Side-chain swaps in a minibinder for an Fe-S metabolism associated protein

The surface this binder covers is mostly helical, with acidic side chains set among nonpolar ones. It belongs to an Fe-S metabolism associated domain-containing protein from Actinomycetes, and the sequence shown may be a single domain. The binder is a helical chain of 77 residues. No design here has been made or assayed; all structures and effects on binding are computed predictions.

Target sequence: MPPDAPGPVRAVLAEFDALPPADRVTMLIEYGDDLPALPARYADPPASMERVTECQSPVYLAVTPSRERPGGVDLFVSAPPQAPVTRGFAGLLRELTEQLDATQVAALPLDLPDYLGLDGAISPLRLRAMSGLLARVTRAAAALAD

Starting binder: QPSKKKRRRLKSEIKRLIKLLKEVAREAAELDEKMKKARKGKTGSEDREDFHGKRNVLRRAFRVLVKMIKKLLKKLQ

Folding the sequences together gives this model.
């Protein structure tokens, strides 16, 4: 458990901890199935969003100040169904951003993927891609928190 | 084809998951009833937000359990 993790992070980690390691990937993929459709301004991700180059698949993100939650951020992700682990982690991060302010998002530990207990079920390359996605989200949130 | 011992172990695990699925479904039904009562009576906005968060967690848990059961059923074939 990361030290001083906020309640929403603790709740997500508890969900994964309650599952056998072989089924944690299933839970992660379910987060990806809950990823919402992008708004019209992001209809062309290469033109309007940041490419996550750590991912071999075409994954894009945008982080903006939240209009509905003062001090919060909105995370938008385009991730193909052919990359379900990365898409799943993006969905998980998106749900966390809905429950955290920008400072809390910026403070998310970059080794958060390790705490999901997925080692042995997914490749180290995929874990590194998840960390790269997270690093981009935390950096964008830190810029917005200033 | 799995061995006779492996088939018994798979069936036992499937029964356990079905029991959990029934518990999740019951909790979701109880939450739906609480949400109906909260709409009729004026309750604080914090209670309504708690209901939505809990409903999402239960819905996701239900879908995961269904997928886990399907995966194990395929191993029996």
């Amino acid at each position: 458990m990361p030290p001083d993790a906020p309640g929403p992070v603790r709740a997500v980690l508890a969900e994964f901890d309650a599952l056998p390691p072989a089924d944690r990937v299933t839970m992660l993929i379910e987060y990806g199935d809950d990823l919402p459709a992008l708004p019209a301004r992001y209809a062309d991700p290469p033109a309007s969003m940041e490419r996550v180059t750590e991912c071999q698949s075409p994954v894009y993100l945008a982080v903006t100040p939240s209009r509905e939650r003062p001090g919060g951020v909105d995370l938008f992700v385009s991730a193909p169904p052919q990359a379900p682990v990365t898409r799943g982690f993006a969905g998980l991060l998106r749900e966390l951003t809905e429950q955290l302010d920008a400072t809390q998002v910026a403070a998310l530990p970059l080794d958060l993927p390790d705490y999901l207990g997925l080692d042995g079920a997914i490749s180290p390359l995929r874990l590194r891609a998840m960390s790269g996605l997270l690093a981009r989200v935390t950096r964008a949130a830190a810029a917005l928190a200033d | 084809q799995p061995s006779k011992k492996k088939r018994r172990r798979l069936k036992s695990e499937i029964k356990r998951l079905i029991k959990l699925l029934k518990e999740v479904a019951r909790e979701a039904a109880e939450l739906d009833e609480k949400m109906k009562k909260a709409r009729k009576g004026k309750t604080g906005s914090e209670d309504r937000e708690d209901f939505h968060g809990k409903r999402n967690v239960l819905r996701r848990a239900f879908r995961v359990l269904v997928k886990m059961i399907k995966k194990l059923l395929k191993k029996l074939q």

Each mutant is built from the best design so far and compared with it. Swaps always refer to the binder.

The starting design cannot be placed reliably on the target, so its residues have no assignable partners. The first mutant, Arg60→Tyr + Arg63→Lys, alters the second helix and gives a predicted loss. Its position is also uncertain, so contacts offer no explanation.

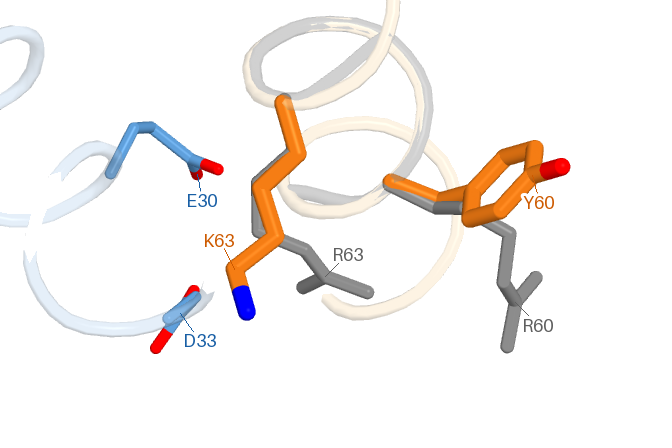
Arg60→Tyr + Arg63→Lys near target Glu30 and Asp33, with the old binder overlaid on the new pose; old side chains are gray, new ones orange and target residues blue. Here and below, any dashes link polar atoms that lie close in one sampled model; the text goes by what most predictions agree on, which may be fewer bonds.

Val57→Ala + Arg63→Gln shortens two side chains of the same unplaced helix. The prediction is essentially unchanged, and the binder still finds no definite seat.

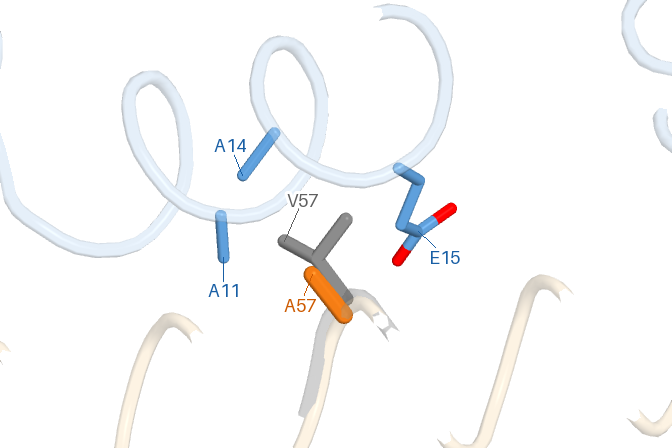
Val57→Ala near target Ala11, Ala14 and Glu15, with the old binder overlaid on the new pose.

Val57→Lys + Val64→His + Lys67→Tyr + Lys71→Arg changes a longer stretch of that helix, again without known partners. A predicted loss follows. With no dependable pose, it cannot be traced to any one swap.

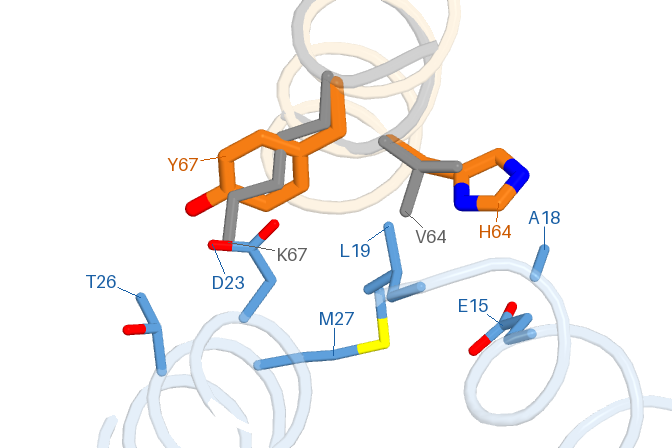
Val64→His + Lys67→Tyr near target Leu19, Asp23, Thr26 and Met27, with the old binder overlaid on the new pose.

Val57→Arg alone replaces the same unplaced valine with a long, positive side chain. The predicted gain is large, and this mutant becomes the best design so far. The binder now settles on the target, with Arg57 lying against target Glu15 and forming a salt bridge to it. Arginine's reach and its hydrogen-bonding tip probably help fix the helix in place. Whether lysine could do likewise is unknown, since it came with other swaps.

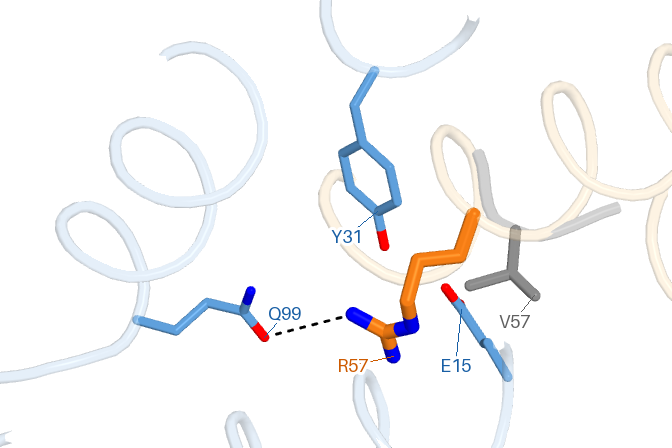
Val57→Arg with target Glu15, Tyr31 and Gln99.

Glu49→Asn + Ala61→Met alters a glutamate with no lasting partner and an alanine that only grazes target Met27. The pair brings a predicted gain and is carried forward. Asn49 hydrogen-bonds to the backbone of target Glu98, while Met61 rests against target Glu15, Leu19 and Met27. Arg57 loses its salt bridge but reaches target Ala11. Methionine plausibly fills space that alanine left empty, although removing a negative charge near an acidic surface may also help.

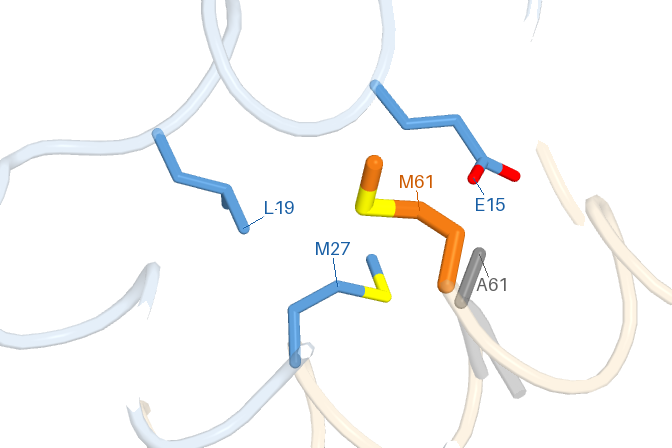
Ala61→Met with target Glu15, Leu19 and Met27.

Val64→Glu changes a residue nestled among target Leu19, Thr26, Met27 and Glu30. The result is a large predicted loss, and the pose becomes unreliable. A carboxylate is probably costly to bury here, among nonpolar groups and beside another negative charge.

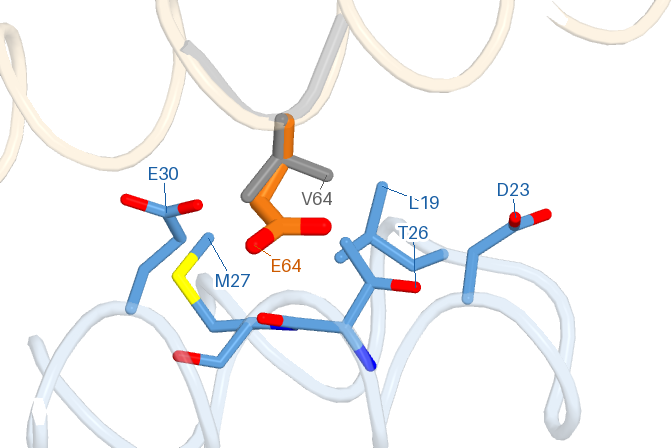
Val64→Glu among target Leu19, Asp23, Thr26, Met27 and Glu30, with the mutant overlaid on the earlier pose.

Val64→Tyr puts an aromatic ring into the same site. It too gives a large predicted loss. Tyr64 keeps target Leu19, Thr26 and Met27 as neighbors and hydrogen-bonds to target Asp23, and binder Arg59 and Arg63 find new polar contacts. However, Arg57 and Arg60 lose their hydrogen bonds to target Gln99 and Tyr31, and Met61 leaves target Glu15. The ring seems too bulky, making local contacts at the expense of the rest of the helix.

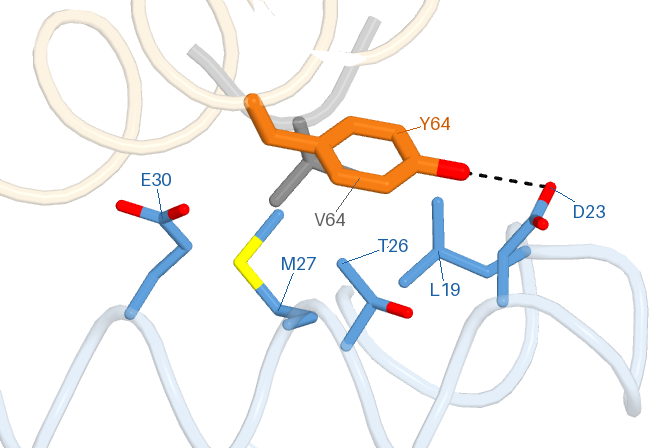
Val64→Tyr with target Leu19, Asp23, Thr26, Met27 and Glu30.

The next mutant is Arg57→Tyr + Arg63→Met + Lys67→Ser + Met68→Glu. On the target, Arg57 touches Ala11, Glu15 and Gln99; Arg63 pairs with Glu30 and Asp34; Lys67 meets Thr26 and Glu30; and Met68 covers Leu19, Pro20 and Asp23. The predicted loss is large, and no trustworthy pose remains. Stripping positive charges while adding a negative one probably undermines attraction to this acidic face.

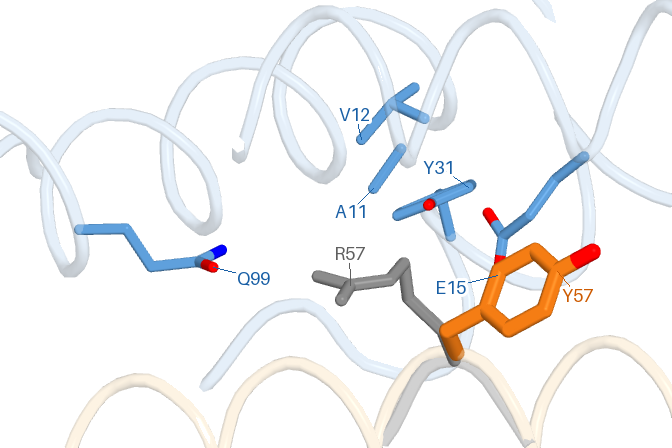
Arg57→Tyr near target Ala11, Glu15, Tyr31 and Gln99, with the mutant overlaid on the earlier pose.

Leu20→His + Gly53→Ala + Asn56→Lys + Met68→Leu spans both helices. Leu20 has no regular partner, Gly53 and Asn56 just brush target Gln99 and Glu95, respectively, and Met68 covers target Leu19, Pro20 and Asp23. A predicted gain makes this the best design so far. His20 now touches target Ala18, Ala53 sits against target Gln99, Lys56 forms a salt bridge with target Glu95, and Leu68 lies on target Asp23 and Thr26. Binder Lys67 also reaches target Asp33, while Val64 and Lys71 give up contacts. The new charge pairs and alanine's greater helix preference could both contribute, but no swap is isolated.

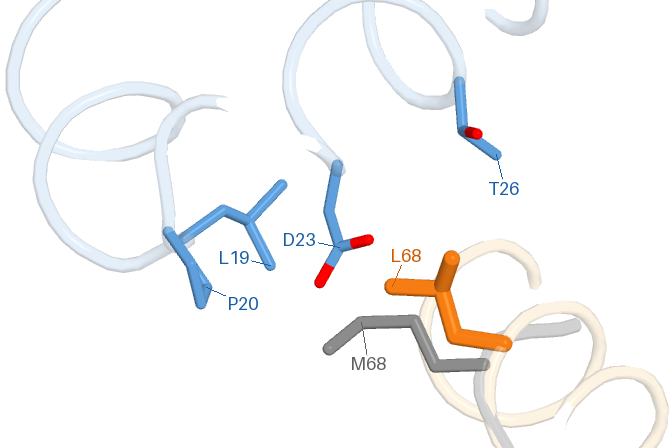
Met68→Leu with target Leu19, Pro20, Asp23 and Thr26.

In Leu65→Phe + Lys67→Arg + Leu68→Met + Lys71→Arg, the old Leu65 and Lys71 skim target Leu19 and Thr26, respectively. Lys67 bridges target Glu30 and Asp33, and Leu68 touches target Asp23 and Thr26. Despite the conservative chemistry, there is a large predicted loss. Phe65 settles against target Leu19 and Arg71 pairs with target Asp23, but Arg67 misses target Asp33, Met68 misses target Thr26, and His20 leaves target Ala18. This mixed exchange does not explain the size of the loss.

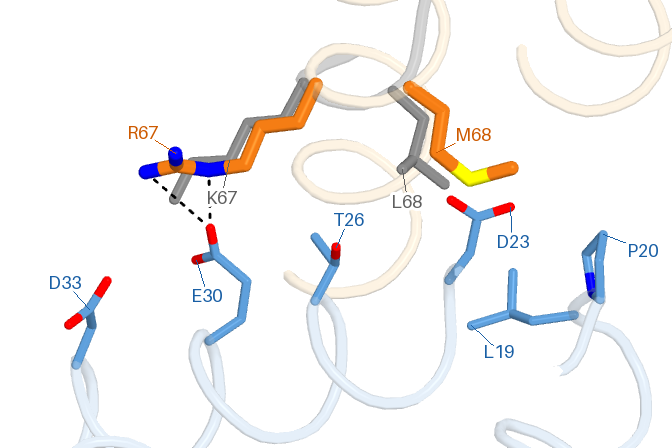
Leu68→Met + Lys67→Arg with target Asp23, Thr26, Glu30 and Asp33.

Leu17→Thr changes a first-helix residue with no persistent target contact. The predicted effect is neutral, and the swap is not kept. Thr17 also stays clear of the target, and small contact shifts along the second helix make no net difference.

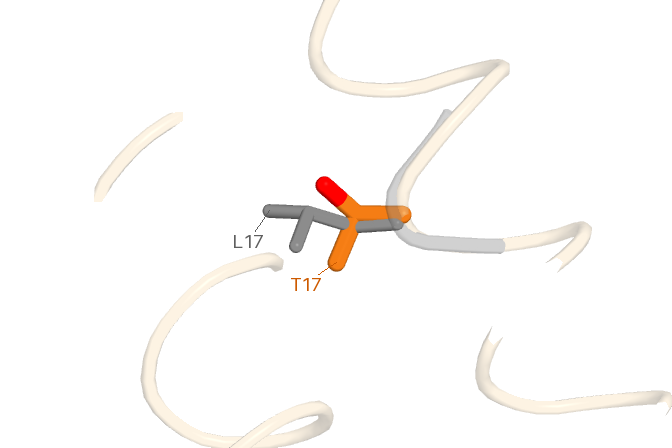
Leu17→Thr, with no target residue close enough to draw.

Lys71→Arg is now made alone, at the lysine that skims target Thr26. The prediction holds level, so lysine stays. Arg71 hydrogen-bonds to that threonine, but a bond at the interface edge may merely replace one with water. This swap by itself is unlikely to account for the loss in the Phe65 mutant.

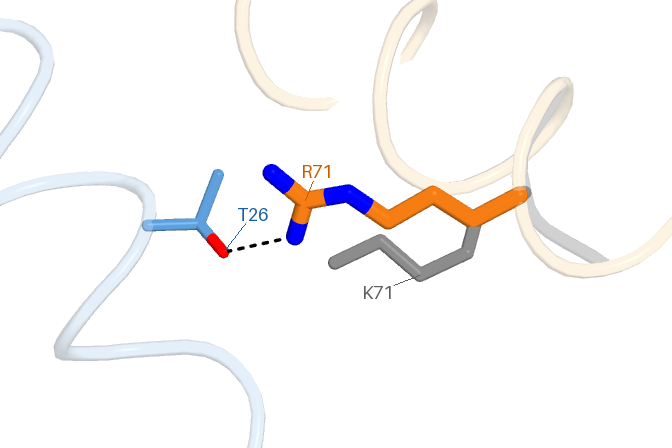
Lys71→Arg with target Thr26.

Arg9→Gln + Arg16→Gly removes one arginine with no target partner and another that grazes target Pro20. There is no appreciable predicted change, and neither swap is retained. Neither new residue engages the target, suggesting that positive charge matters mainly where it meets an acidic partner.

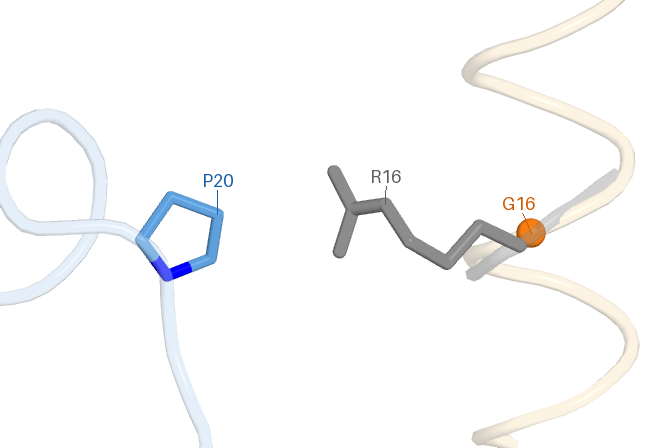
Arg16→Gly with target Pro20.

His20→Tyr + Val64→His + Lys67→Leu + Lys71→Leu follows. On the target, His20 touches Ala18, Val64 touches Met27 and Glu30, Lys67 pairs with Glu30 and Asp33, and Lys71 skims Thr26. The mutant suffers a large predicted loss. Tyr20 still meets target Ala18 and His64 hydrogen-bonds to target Asp23 and Glu30, but neither leucine engages. The binder shifts, breaking the hydrogen bonds from Arg57 and Arg60 to target Gln99 and Tyr31. A ring at position 64 may again displace the helix, though the missing Lys67 salt bridges could matter as much.

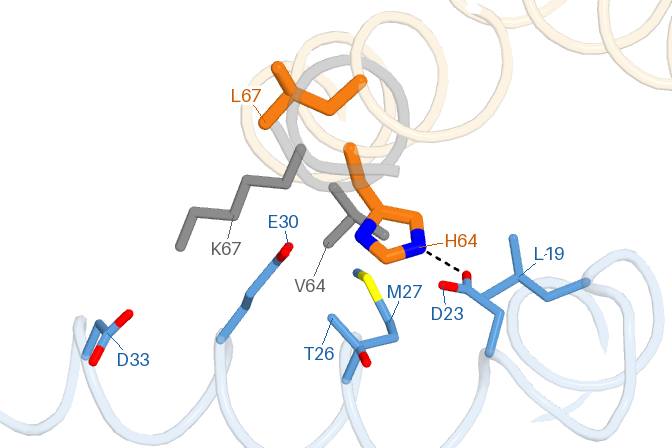
Val64→His + Lys67→Leu with target Asp23, Thr26, Met27, Glu30 and Asp33.

Lys56→Arg + Arg57→Gln + Arg60→Leu + Val64→Ile alters the middle of the interface. Lys56 pairs with target Glu95, Arg57 reaches target Ala11, Glu15 and Gln99, and Val64 touches target Met27 and Glu30. Arg60 lies along target Met27, Glu30 and Tyr31, hydrogen-bonds to that tyrosine, and bridges target Asp34 and Glu95. A large predicted loss results, with no definite placement. Leucine cannot reproduce those polar bonds and glutamine lacks arginine's charge, which are likely causes; isoleucine cannot be judged separately.

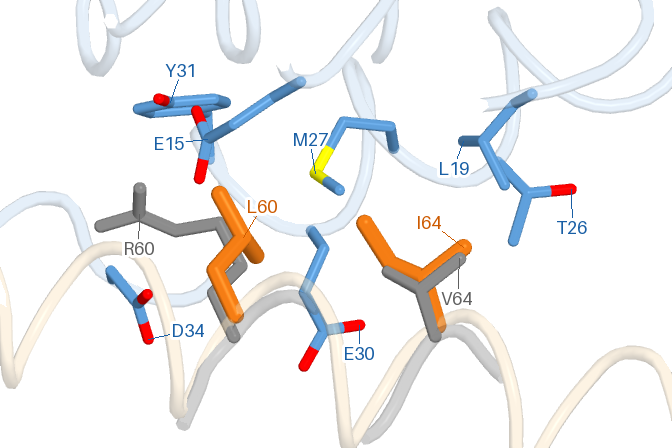
Arg60→Leu + Val64→Ile near target Met27, Glu30, Tyr31 and Asp34, with the mutant overlaid on the earlier pose.

Lys36→Asp reverses a first-helix charge that has no target partner. Predicted binding stays about the same, and the swap is set aside. Asp36 is probably too distant to feel much repulsion from the target.

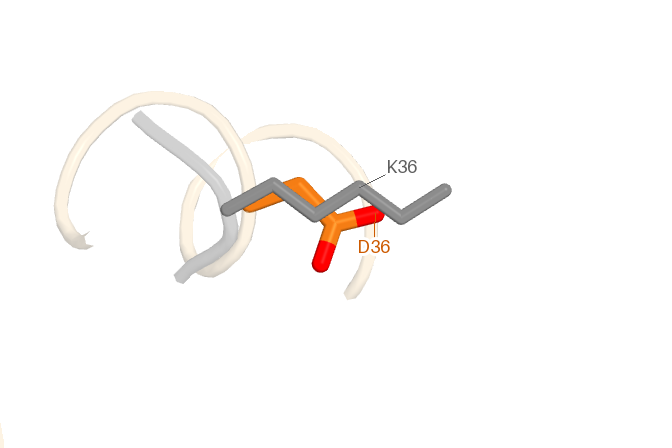
Lys36→Asp, with no target residue close enough to draw.

His20→Arg + Lys56→Pro + Arg60→Tyr + Arg63→Met replaces the histidine on target Ala18 and the residues that form salt bridges to target Glu30, Asp34 and Glu95. The outcome is a large predicted loss and an unresolved pose. Losing those charge pairs probably matters, and proline, which lacks a backbone amide hydrogen, may also distort the helix.

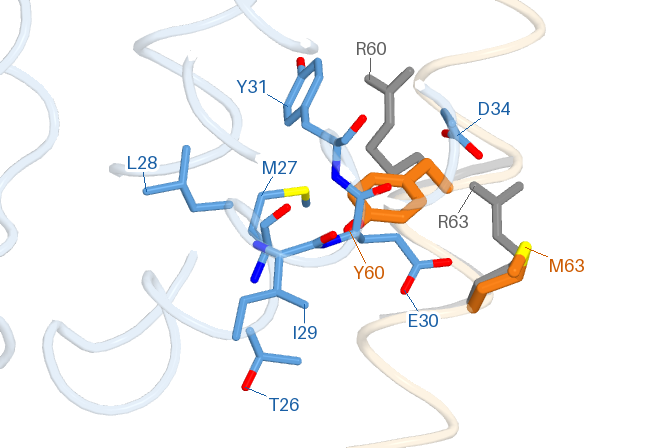
Arg60→Tyr + Arg63→Met near target Met27, Glu30, Tyr31 and Asp34, with the mutant overlaid on the earlier pose.

The best design overall carries Leu20→His + Glu49→Asn + Gly53→Ala + Asn56→Lys + Val57→Arg + Ala61→Met + Met68→Leu. It shows a large predicted gain over the start, and its interface is modelled with confidence.

Final binder: QPSKKKRRRLKSEIKRLIKHLKEVAREAAELDEKMKKARKGKTGSEDRNDFHAKRKRLRRMFRVLVKLIKKLLKKLQ

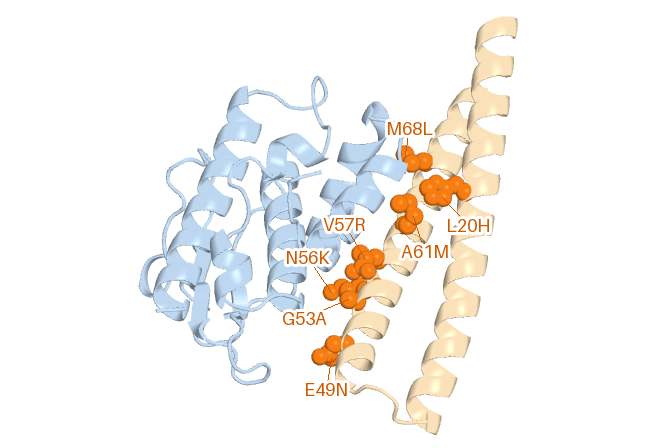
The whole final complex, with the target pale blue, the binder pale orange and side chains that differ from the start as orange spheres.

The predictions favor a binder that presents one helix bearing long, positive side chains beside a few nonpolar ones. Arg57, directed at target Glu15 and Gln99, has the clearest individual support. Arg60 links target Tyr31, Asp34 and Glu95, while Lys56, Arg63 and Lys67 pair with target Glu95, Glu30, Asp34 and Asp33; the evidence for these comes from contacts and grouped swaps. Between the charges, the models favor a flexible methionine at position 61 against target Leu19 and Met27, and a compact valine at 64. Ala53, Leu68 and His20 complete the edges, though their separate value is unknown.

The predictions argue against an acid or a bulky ring at position 64, and against removing several of the interface's positive charges together. Binder positions 9, 16, 17 and 36 tolerate the swaps tried. Above all, the models disfavor a new local contact that comes at the cost of the hydrogen bonds made by Arg57 and Arg60.